# A nanobody against a mycobacterial pyrroline-5-carboxylate reductase family protein

The starting design is a 116-residue nanobody (VHH) that sets its three CDR loops against a helix and the adjoining loop of its target, a pyrroline-5-carboxylate reductase family protein from Mycobacteriales. The target sequence may represent just one domain. All structures here are predictions, and every effect on binding is computed from them rather than measured.

Target: MTRIAIIGGGKIGEALISGLLQAGHAIRDLVVAEQYQPRAEELIAEYSIRVSTIADAAEGADVIVVAVKPNDVESALTELAKVDLDGDLEQLIVS

Starting nanobody: EVKLVESGGGLVQPGGSLRLSCAASGSISDFYFVGWYRQTPGKQRDLVADINRRDVPMYGDSVKGRFTISRDNTKNTVYLQMNSLKPEDTAVYYCYGQDKNLVKYWGQGTQVTVSS

Modelled complex:
Amino acid sequence: MTRIAIIGGGKIGEALISGLLQAGHAIRDLVVAEQYQPRAEELIAEYSIRVSTIADAAEGADVIVVAVKPNDVESALTELAKVDLDGDLEQLIVS
Amino acid sequence: EVKLVESGGGLVQPGGSLRLSCAASGSISDFYFVGWYRQTPGKQRDLVADINRRDVPMYGDSVKGRFTISRDNTKNTVYLQMNSLKPEDTAVYYCYGQDKNLVKYWGQGTQVTVSS
């Protein structure tokens, strides 16, 4: 089972969540990093997806997808750089 | 700061049942998720079950159909009914929660042992 961390819960992040679920990925293998509470609550209500910090979402993930707006990419990558990513990370995708 | 305390663990024979309780020292109604993880020695903690703010449960594949999670927000308590227990369910079971500020809370764990 592949654990996927989705950094950012905006429109791109949500499209990824929806697409992965339709492709048969289990919701329990997905986590989204979204710090804006109203948006996090919408995603939980719609998908029952786990929400966390960037650091917690990235820890132990097999795939990390950076799905934030272009203006936020540097900040997201800075937070990801603080995480001790072990050798189990298979892919890092920046959108 | 919310404190989580588990109870209900113990020794049970295969096919038996146990009910775990997790008492919270404060309100859990605002938590994004509350539930249970379990851990065997040398392995990562695995999700057993949790329940979100809208009372939608999520179960690990190995326990679906055998375990039922519920909560009572007026008592700030989370329950895990475990039926048809198997030796592979032997683990330390941890109550956990995550509030809307993304702070995670963990209990101290309760041992469940399924053995003849």
């Amino acid at each position: 089972m592949t654990r996927i961390a989705i950094i950012g819960g905006g429109k791109i992040g949500e499209a990824l969540i929806s697409g992965l679920l339709q492709a048969g990925h289990a919701i329990r293998d997905l986590v989204v990093a979204e710090q804006y509470q109203p948006r996090a609550e919408e995603l939980i209500a719609e998908y029952s997806i786990r929400v966390s910090t960037i650091a917690d979402a990235a820890e132990g993930a097999d795939v990390i997808v950076v799905a934030v707006k272009p203006n936020d990419v540097e900040s997201a990558l800075t937070e990801l750089a603080k995480v001790d990513l072990d050798g189990d990370l298979e892919q890092l995708i920046v959108s | 700061e919310v404190k989580l305390v588990e109870s209900g663990g113990g020794l049970v024979q295969p096919g038996g049942s146990l009910r775990l309780s997790c008492a919270a020292s404060g309100s859990i109604s605002d938590f994004y998720f509350v539930g249970w993880y379990r851990q065997t020695p040398g392995k990562q903690r695995d999700l057993v079950a949790d329940i979100n703010r809208r009372d939608v449960p999520m179960y690990g594949d190995s326990v679906k159909g055998r375990f039922t999670i519920s909560r009572d927000n007026t008592k700030n308590t989370v329950y895990l009914q475990m039926n048809s227990l198997k030796p592979e369910d032997t683990a330390v079971y941890y109550c956990y929660g995550q509030d809307k500020n993304l702070v995670k809370y963990w209990g101290q764990g309760t041992q469940v042992t399924v053995s003849s």

Numbering runs sequentially along each chain and follows no antibody scheme. In the starting pose, CDR1 and CDR2 cover the target helix at Ala40, Glu41, Ile44 and Ala45, with binder Arg53 forming a salt bridge to Glu41. Binder Asp50 forms another to Arg50, in the target loop. CDR3 meets the target at Gln37, Val51 to Thr53, and Asp56, while the framework reaches its Arg3, Arg28 and Arg50.

Each design mutates the nanobody and is compared with the running best, which at first is the starting design.

## The helix face and its borders

The first design carries p.Tyr32Trp, enlarging a CDR1 ring that rests on target Ala40, Glu41 and Ile44. It is less likely to bind, by the model, and is set aside. No reliable pose emerges, so there are no contacts to explain why.

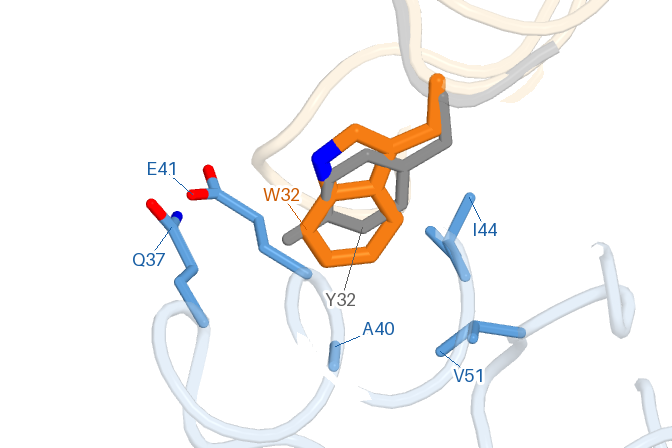
The p.Tyr32Trp mutation near target Ala40, Glu41 and Ile44, with the old side chain in gray, the new one in orange and target residues in blue. Dashes in these pictures mark polar contacts in a single prediction; the discussion ignores those that don't recur across predictions.

Next come p.Arg53Lys, p.Leu102Ile and p.Lys104Leu together. Binder Arg53 pairs with target Glu41, Leu102 lies along target Val51, Ser52 and Thr53, and Lys104 touches target Asp56. The combination is predicted to be severely damaging, and the complex cannot be placed with confidence. A shorter cation, a differently branched hydrophobe or the loss of a charge beside an aspartate could each contribute.

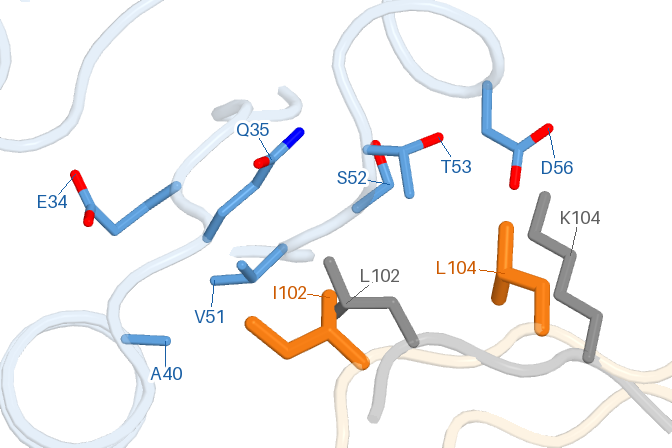
The p.Leu102Ile and p.Lys104Leu mutations with target Val51, Ser52, Thr53 and Asp56.

Another design combines p.Tyr32Trp with p.Arg53Met and p.Asn101Arg. These replace the tyrosine on the helix, the salt bridge to target Glu41 and a hydrogen bond to target Gln37. By the model it is more likely to bind, and all three mutations enter the running best.

Binder Trp32 keeps the tyrosine's contacts, extends to target Gln37 and Val51, and hydrogen-bonds to Glu41. Binder Met53 leans on target Glu41 and Ile44, while binder Arg101 only grazes Gln37. Binder Gln44 and Lys104 lose their contacts with target Arg3 and Asp56, respectively. Broader coverage of the helix may explain the gain, but tryptophan alone is unfavorable, so no single mutation can take the credit.

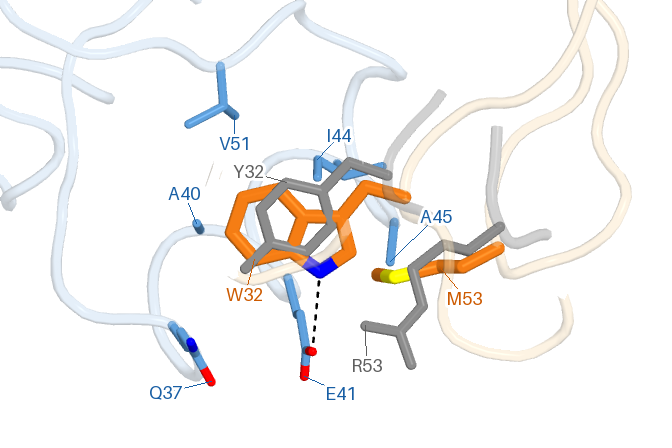
The p.Tyr32Trp and p.Arg53Met mutations among target Gln37, Ala40, Glu41, Ile44 and Val51.

Binder Phe33 spans target Ile44 and Arg50, and p.Phe33Ile exchanges its ring for a branched aliphatic group. The model rates this design less likely to bind. Isoleucine keeps Arg50 but misses Ile44. Binder Trp32 loses its hydrogen bond, and binder Lys100 trades its packing against target Gln37 for a salt bridge to Glu41. Being hydrophobic is apparently not enough at position 33, where the ring's reach probably links the target's helix and loop.

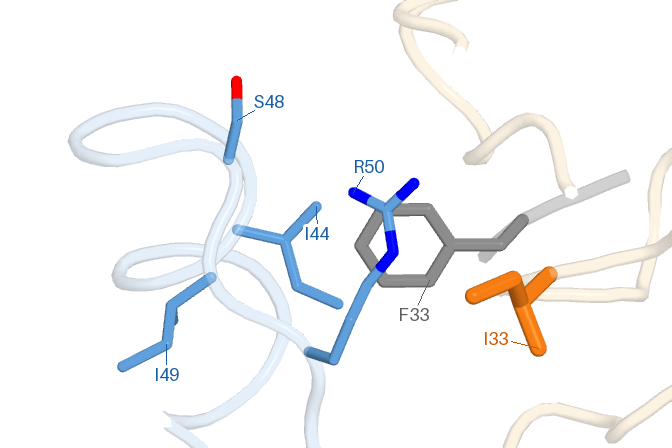
The p.Phe33Ile mutation beside target Ile44 and Arg50.

In the following design, p.Phe33Pro and p.Asn52Gly alter binder residues that both touch target Ile44, and p.Leu102Gln alters the one on target Val51 to Thr53. It is far less likely to bind, by the model, and yields no dependable pose. Stripping cover from Ile44 while making the CDR3 contact polar plausibly removes too much nonpolar packing, though the effects cannot be separated.

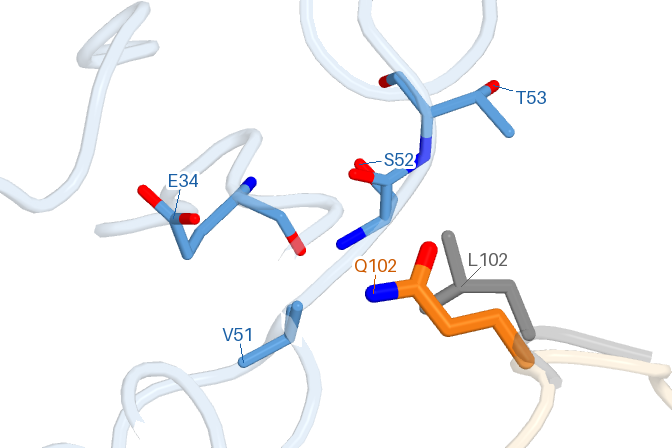
The p.Leu102Gln mutation, laid onto the earlier design's pose, near target Val51, Ser52 and Thr53.

Binder Lys100 lies against target Gln37 and hydrogen-bonds to it through the backbone. Replacing it, in p.Lys100His, is predicted to be tolerated, with no real gain, so lysine stays. Histidine still touches Gln37 without that hydrogen bond, suggesting that neither the bond nor a full positive charge is essential here.

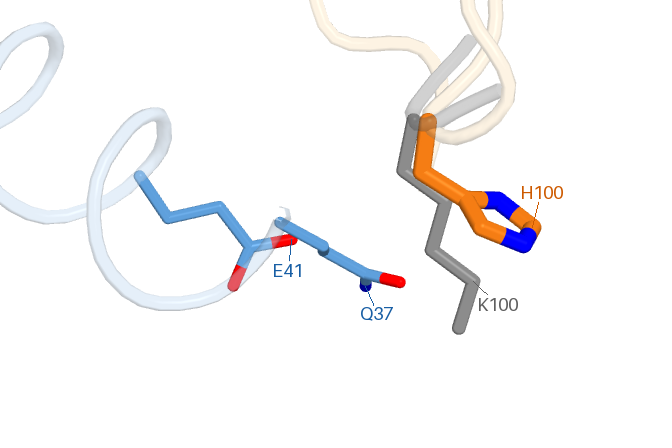
The p.Lys100His mutation with target Gln37 and Glu41.

## CDR2 between target Ala45 and Arg50

The mutation p.Arg54Pro replaces a long side chain that rests on target Ala45. The prediction is that it is damaging. Proline scarcely reaches Ala45, and neighboring binder Met53 slips off target Ile44. The short ring probably leaves this end of the helix uncovered, and it may also constrain the CDR2 backbone.

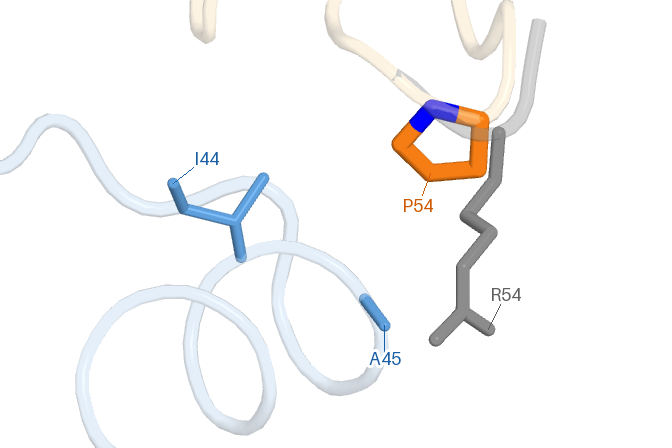
The p.Arg54Pro mutation next to target Ile44 and Ala45.

Three mutations then arrive at once: p.Asp50Arg at the salt bridge with target Arg50, p.Arg54Lys over target Ala45, and p.Arg101Met at the fringe of target Gln37. The model finds the result much less likely to bind and settles on no trustworthy pose. Turning an attractive ion pair into two facing arginines is the obvious suspect, although this design does not isolate it.

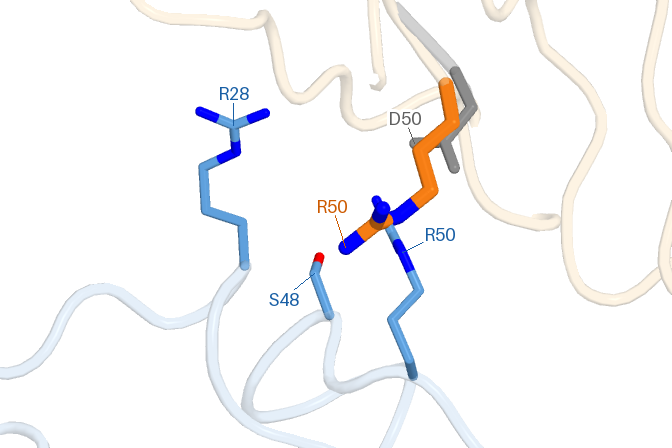
The p.Asp50Arg mutation, laid onto the earlier design's pose, with target Arg28, Ser48 and Arg50.

With p.Arg54Phe, the arginine on target Ala45 becomes an aromatic residue. This is predicted to be advantageous, and Phe54 joins the running best. The ring covers target Ile44 as well as Ala45, while binder Met53 gives up its own contact with Ile44. These target side chains are nonpolar and offer arginine no charged partner, so a broad hydrophobic face probably suits them better.

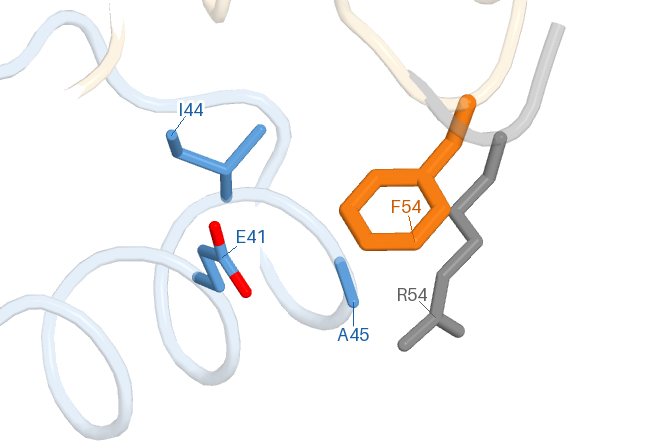
The p.Arg54Phe mutation with target Glu41, Ile44 and Ala45.

## The rim and the CDR1 aromatics

Binder Asp30 has no lasting contact with the target, and p.Asp30Asn removes its charge. The effect is predicted to be neutral, and the running best stands. Asparagine makes no steady contact either, which probably explains the indifference.

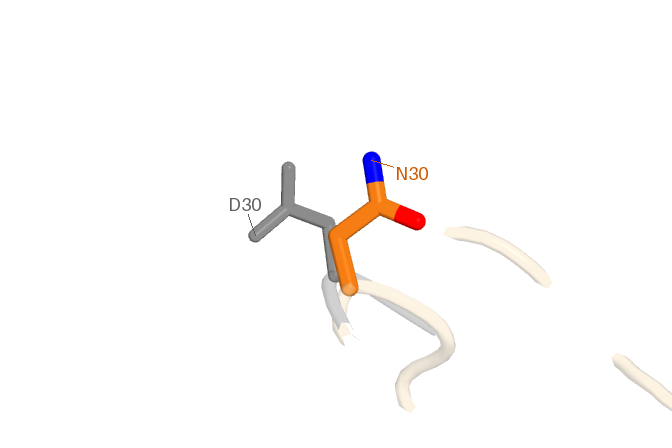
The p.Asp30Asn mutation, with no target residue close enough to be drawn.

At the base of CDR3, p.Tyr96His changes another residue without a consistent target partner. By the model, the design is about as likely to bind as before, and tyrosine is retained. The smaller ring also stays off the target, so the interface seems to ask little of this position.

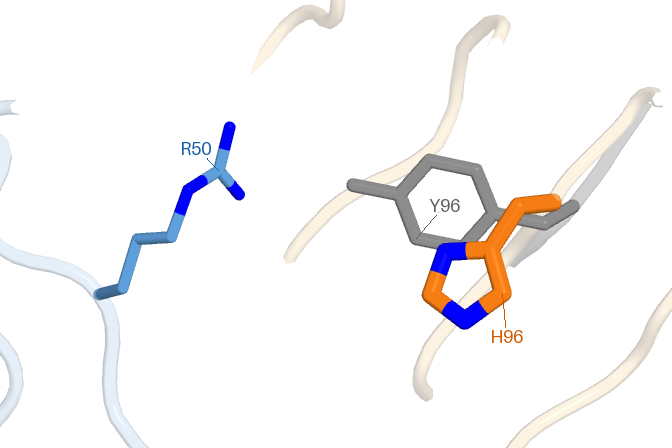
The p.Tyr96His mutation, with target Arg50 nearby.

A further design puts charges at three sites through p.Trp32Arg, p.Phe33Glu and p.Tyr96Asp. Binder Trp32 covers the target helix and Val51, Phe33 spans target Ile44 and Arg50, and Tyr96 has no steady partner. The set is predicted to be highly damaging, and no convincing complex forms. Although target Glu41 and Arg50 offer opposite charges nearby, ion pairs probably cannot replace the rings around Ile44. The aspartate may add its own cost.

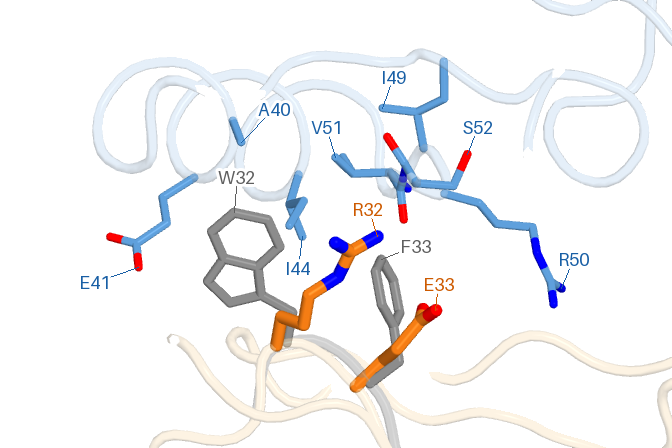
The p.Trp32Arg and p.Phe33Glu mutations, laid onto the earlier design's pose, near target Glu41, Ile44 and Arg50.

## The charged contacts of CDR2 and their neighbors

On its own, p.Asp50Asn changes the binder's salt-bridge partner for target Arg50 into an amide of nearly the same shape. This design is far less likely to bind, by the model, and its pose is unresolved. Because little but the charge and hydrogen-bonding pattern differs, the carboxylate itself appears to anchor the interface. That also fits the earlier result with arginine here.

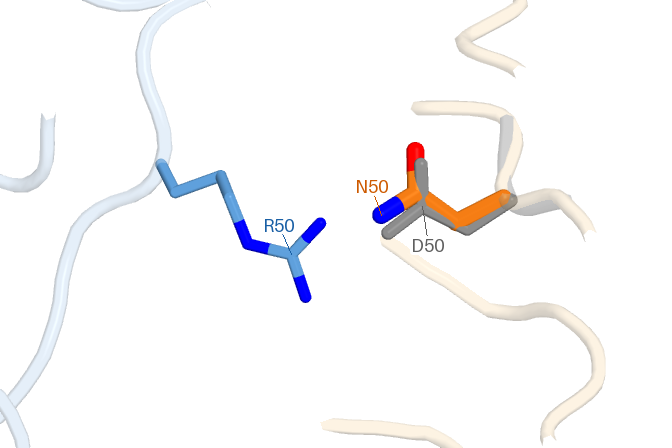
The p.Asp50Asn mutation, laid onto the earlier design's pose, facing target Arg50.

The same salt bridge is altered by p.Asp50His, now accompanied by p.Asn52Phe at target Ile44 and p.Leu102Val at target Val51 to Thr53. Heavy damage is predicted, again without a credible pose. Losing the carboxylate could be enough to account for it, so little can be concluded about the other two mutations.

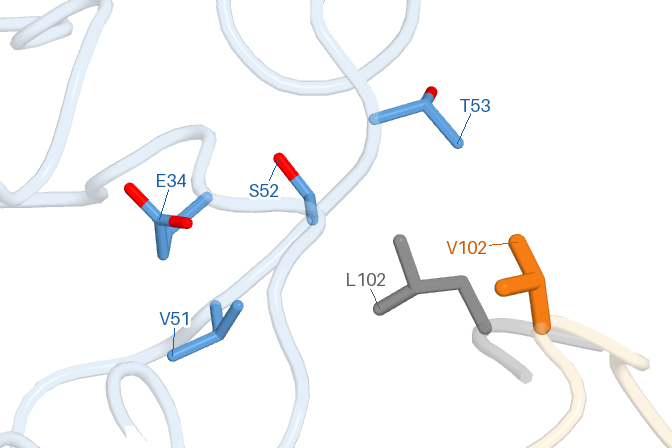
The p.Leu102Val mutation, laid onto the earlier design's pose, beside target Val51, Ser52 and Thr53.

The mutations p.Asn52Leu, p.Met53Phe and p.Met58Gln change CDR2 residues touching target Ile44, Glu41 and Arg28, respectively. Together they make binding much less likely, by the model. Binder Leu52 touches target Ile44 and Ser48, Phe53 rests on target Glu41, and Gln58 leaves target Arg28 to hydrogen-bond with the Ser48 backbone.

Elsewhere, binder Phe54 gains target Glu41 and binder Lys104 regains target Asp56. However, binder Phe33 loses Ile44, and binder Trp32 loses both its hydrogen bond and target Val51. A bulkier CDR2 may be displacing CDR1, though the contacts do not fully explain so large a drop.

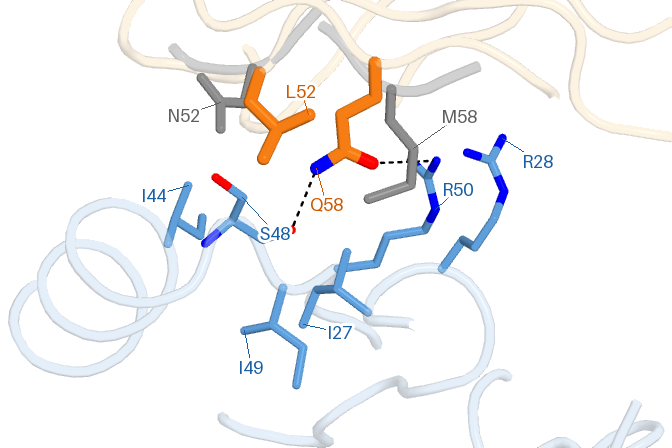
The p.Met58Gln and p.Asn52Leu mutations with target Arg28, Ile44 and Ser48.

Binder Met53 now touches only target Glu41, and p.Met53Arg restores the starting residue. The model predicts this to be advantageous, so it is carried into the running best. The salt bridge to Glu41 returns, binder Phe54 extends to that glutamate, and binder Leu102 gains target Gln35. Binder Trp32 loses its hydrogen bond and its contact with target Val51.

With Phe54 covering Ile44, position 53 is probably better spent complementing the target's charge. The result also shows that Trp32 and Arg53 can coexist, even though the first design contains both.

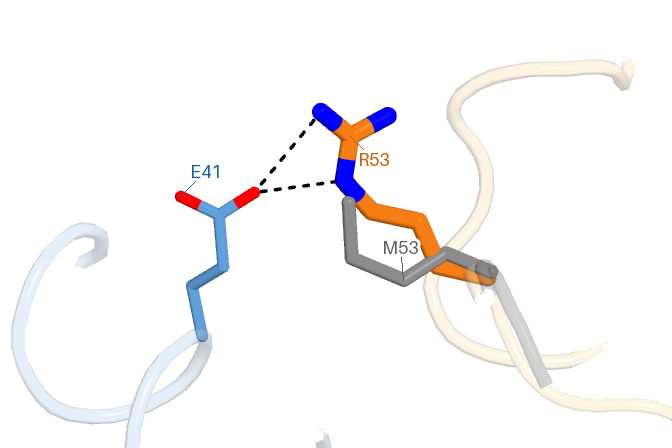
The p.Met53Arg mutation opposite target Glu41.

## The outer helix and the edges of the interface

The mutation p.Asp30Asn is applied to this new running best, where the aspartate still has no stable partner. It is once more predicted to be tolerated, without benefit, and is not kept. The asparagine remains clear of the target, consistent with a position outside the interface.

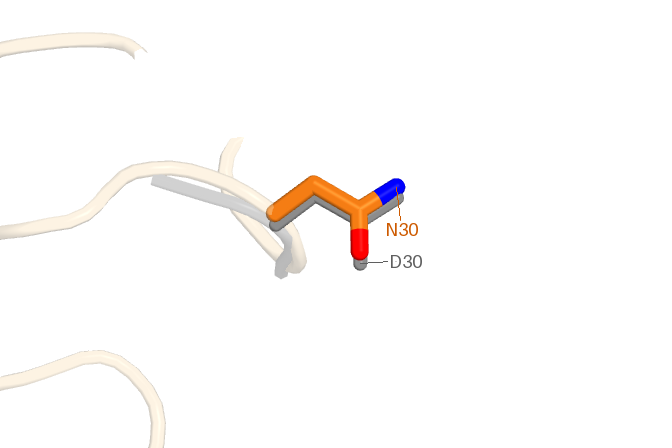
The p.Asp30Asn mutation in this background, with no target residue near enough to show.

Binder Phe54 lies across target Glu41, Ile44 and Ala45, and p.Phe54Asn makes it small and polar. The predicted damage is large. Asparagine only brushes Ala45, and binder Phe33 loses a contact with target Val51. Binder Trp32 regains Val51, and binder Asn52 and Gln98 hydrogen-bond to target Ser48 and the Val51 backbone, but these do not compensate. As with proline, the likely cause is too little nonpolar surface reaching the helix.

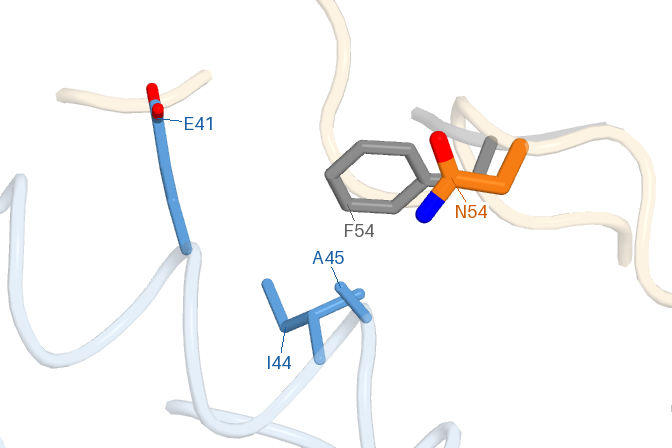
The p.Phe54Asn mutation with target Glu41, Ile44 and Ala45.

In CDR3, p.Gln98Ile replaces a residue that by now just skims target Val51, Ser52 and Asp56. The design is neither more nor less likely to bind, by the model, and glutamine stays. Isoleucine makes only faint contact with Val51, so it probably buries too little surface to matter.

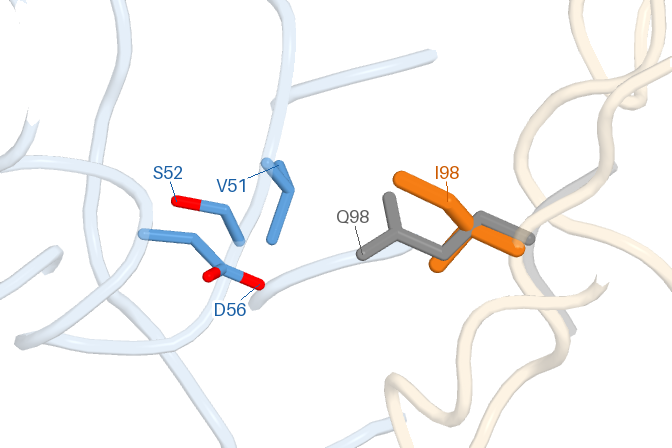
The p.Gln98Ile mutation near target Val51, Ser52 and Asp56.

## The whole interface

The best design overall is the one obtained by restoring Arg53. It differs from the start by p.Tyr32Trp, p.Arg54Phe and p.Asn101Arg. By the model it is far more likely to bind than the starting nanobody, and its interface is predicted with confidence.

Final nanobody: EVKLVESGGGLVQPGGSLRLSCAASGSISDFWFVGWYRQTPGKQRDLVADINRFDVPMYGDSVKGRFTISRDNTKNTVYLQMNSLKPEDTAVYYCYGQDKRLVKYWGQGTQVTVSS

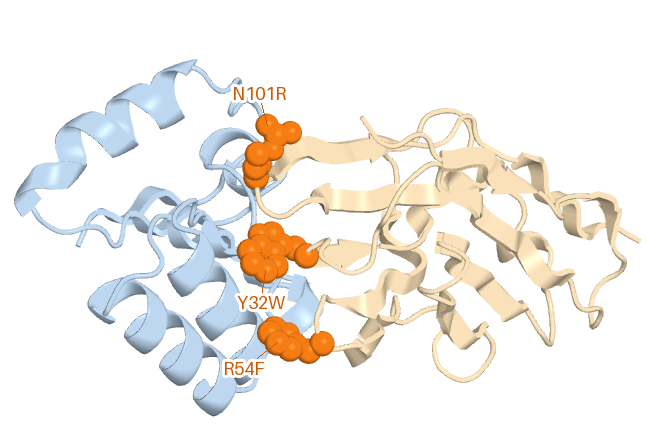
The whole final complex, with the target in pale blue, the binder in pale orange and side chains that differ from the start as orange spheres.

The predictions favor aromatic cover around target Ile44, flanked by matched charges. Binder Phe33 joins Ile44 to the target loop, and Phe54 covers the helix toward Ala45. Trp32 completes this cover, although its benefit depends on context and is never isolated. For the charges, the model favors aspartate at binder position 50 against target Arg50, and arginine at position 53 against target Glu41.

Binder Asn52 on target Ile44, Met58 on target Arg28, Leu102 on the target loop and Lys104, now salt-bridged to target Asp56, are reasonable to keep, though they are changed only in combinations. Binder positions 30, 96, 98 and 100 accept the single substitutions tried. What the predictions chiefly disfavor is removing the negative charge at position 50, giving up the ring at 33, or placing a short side chain at 54.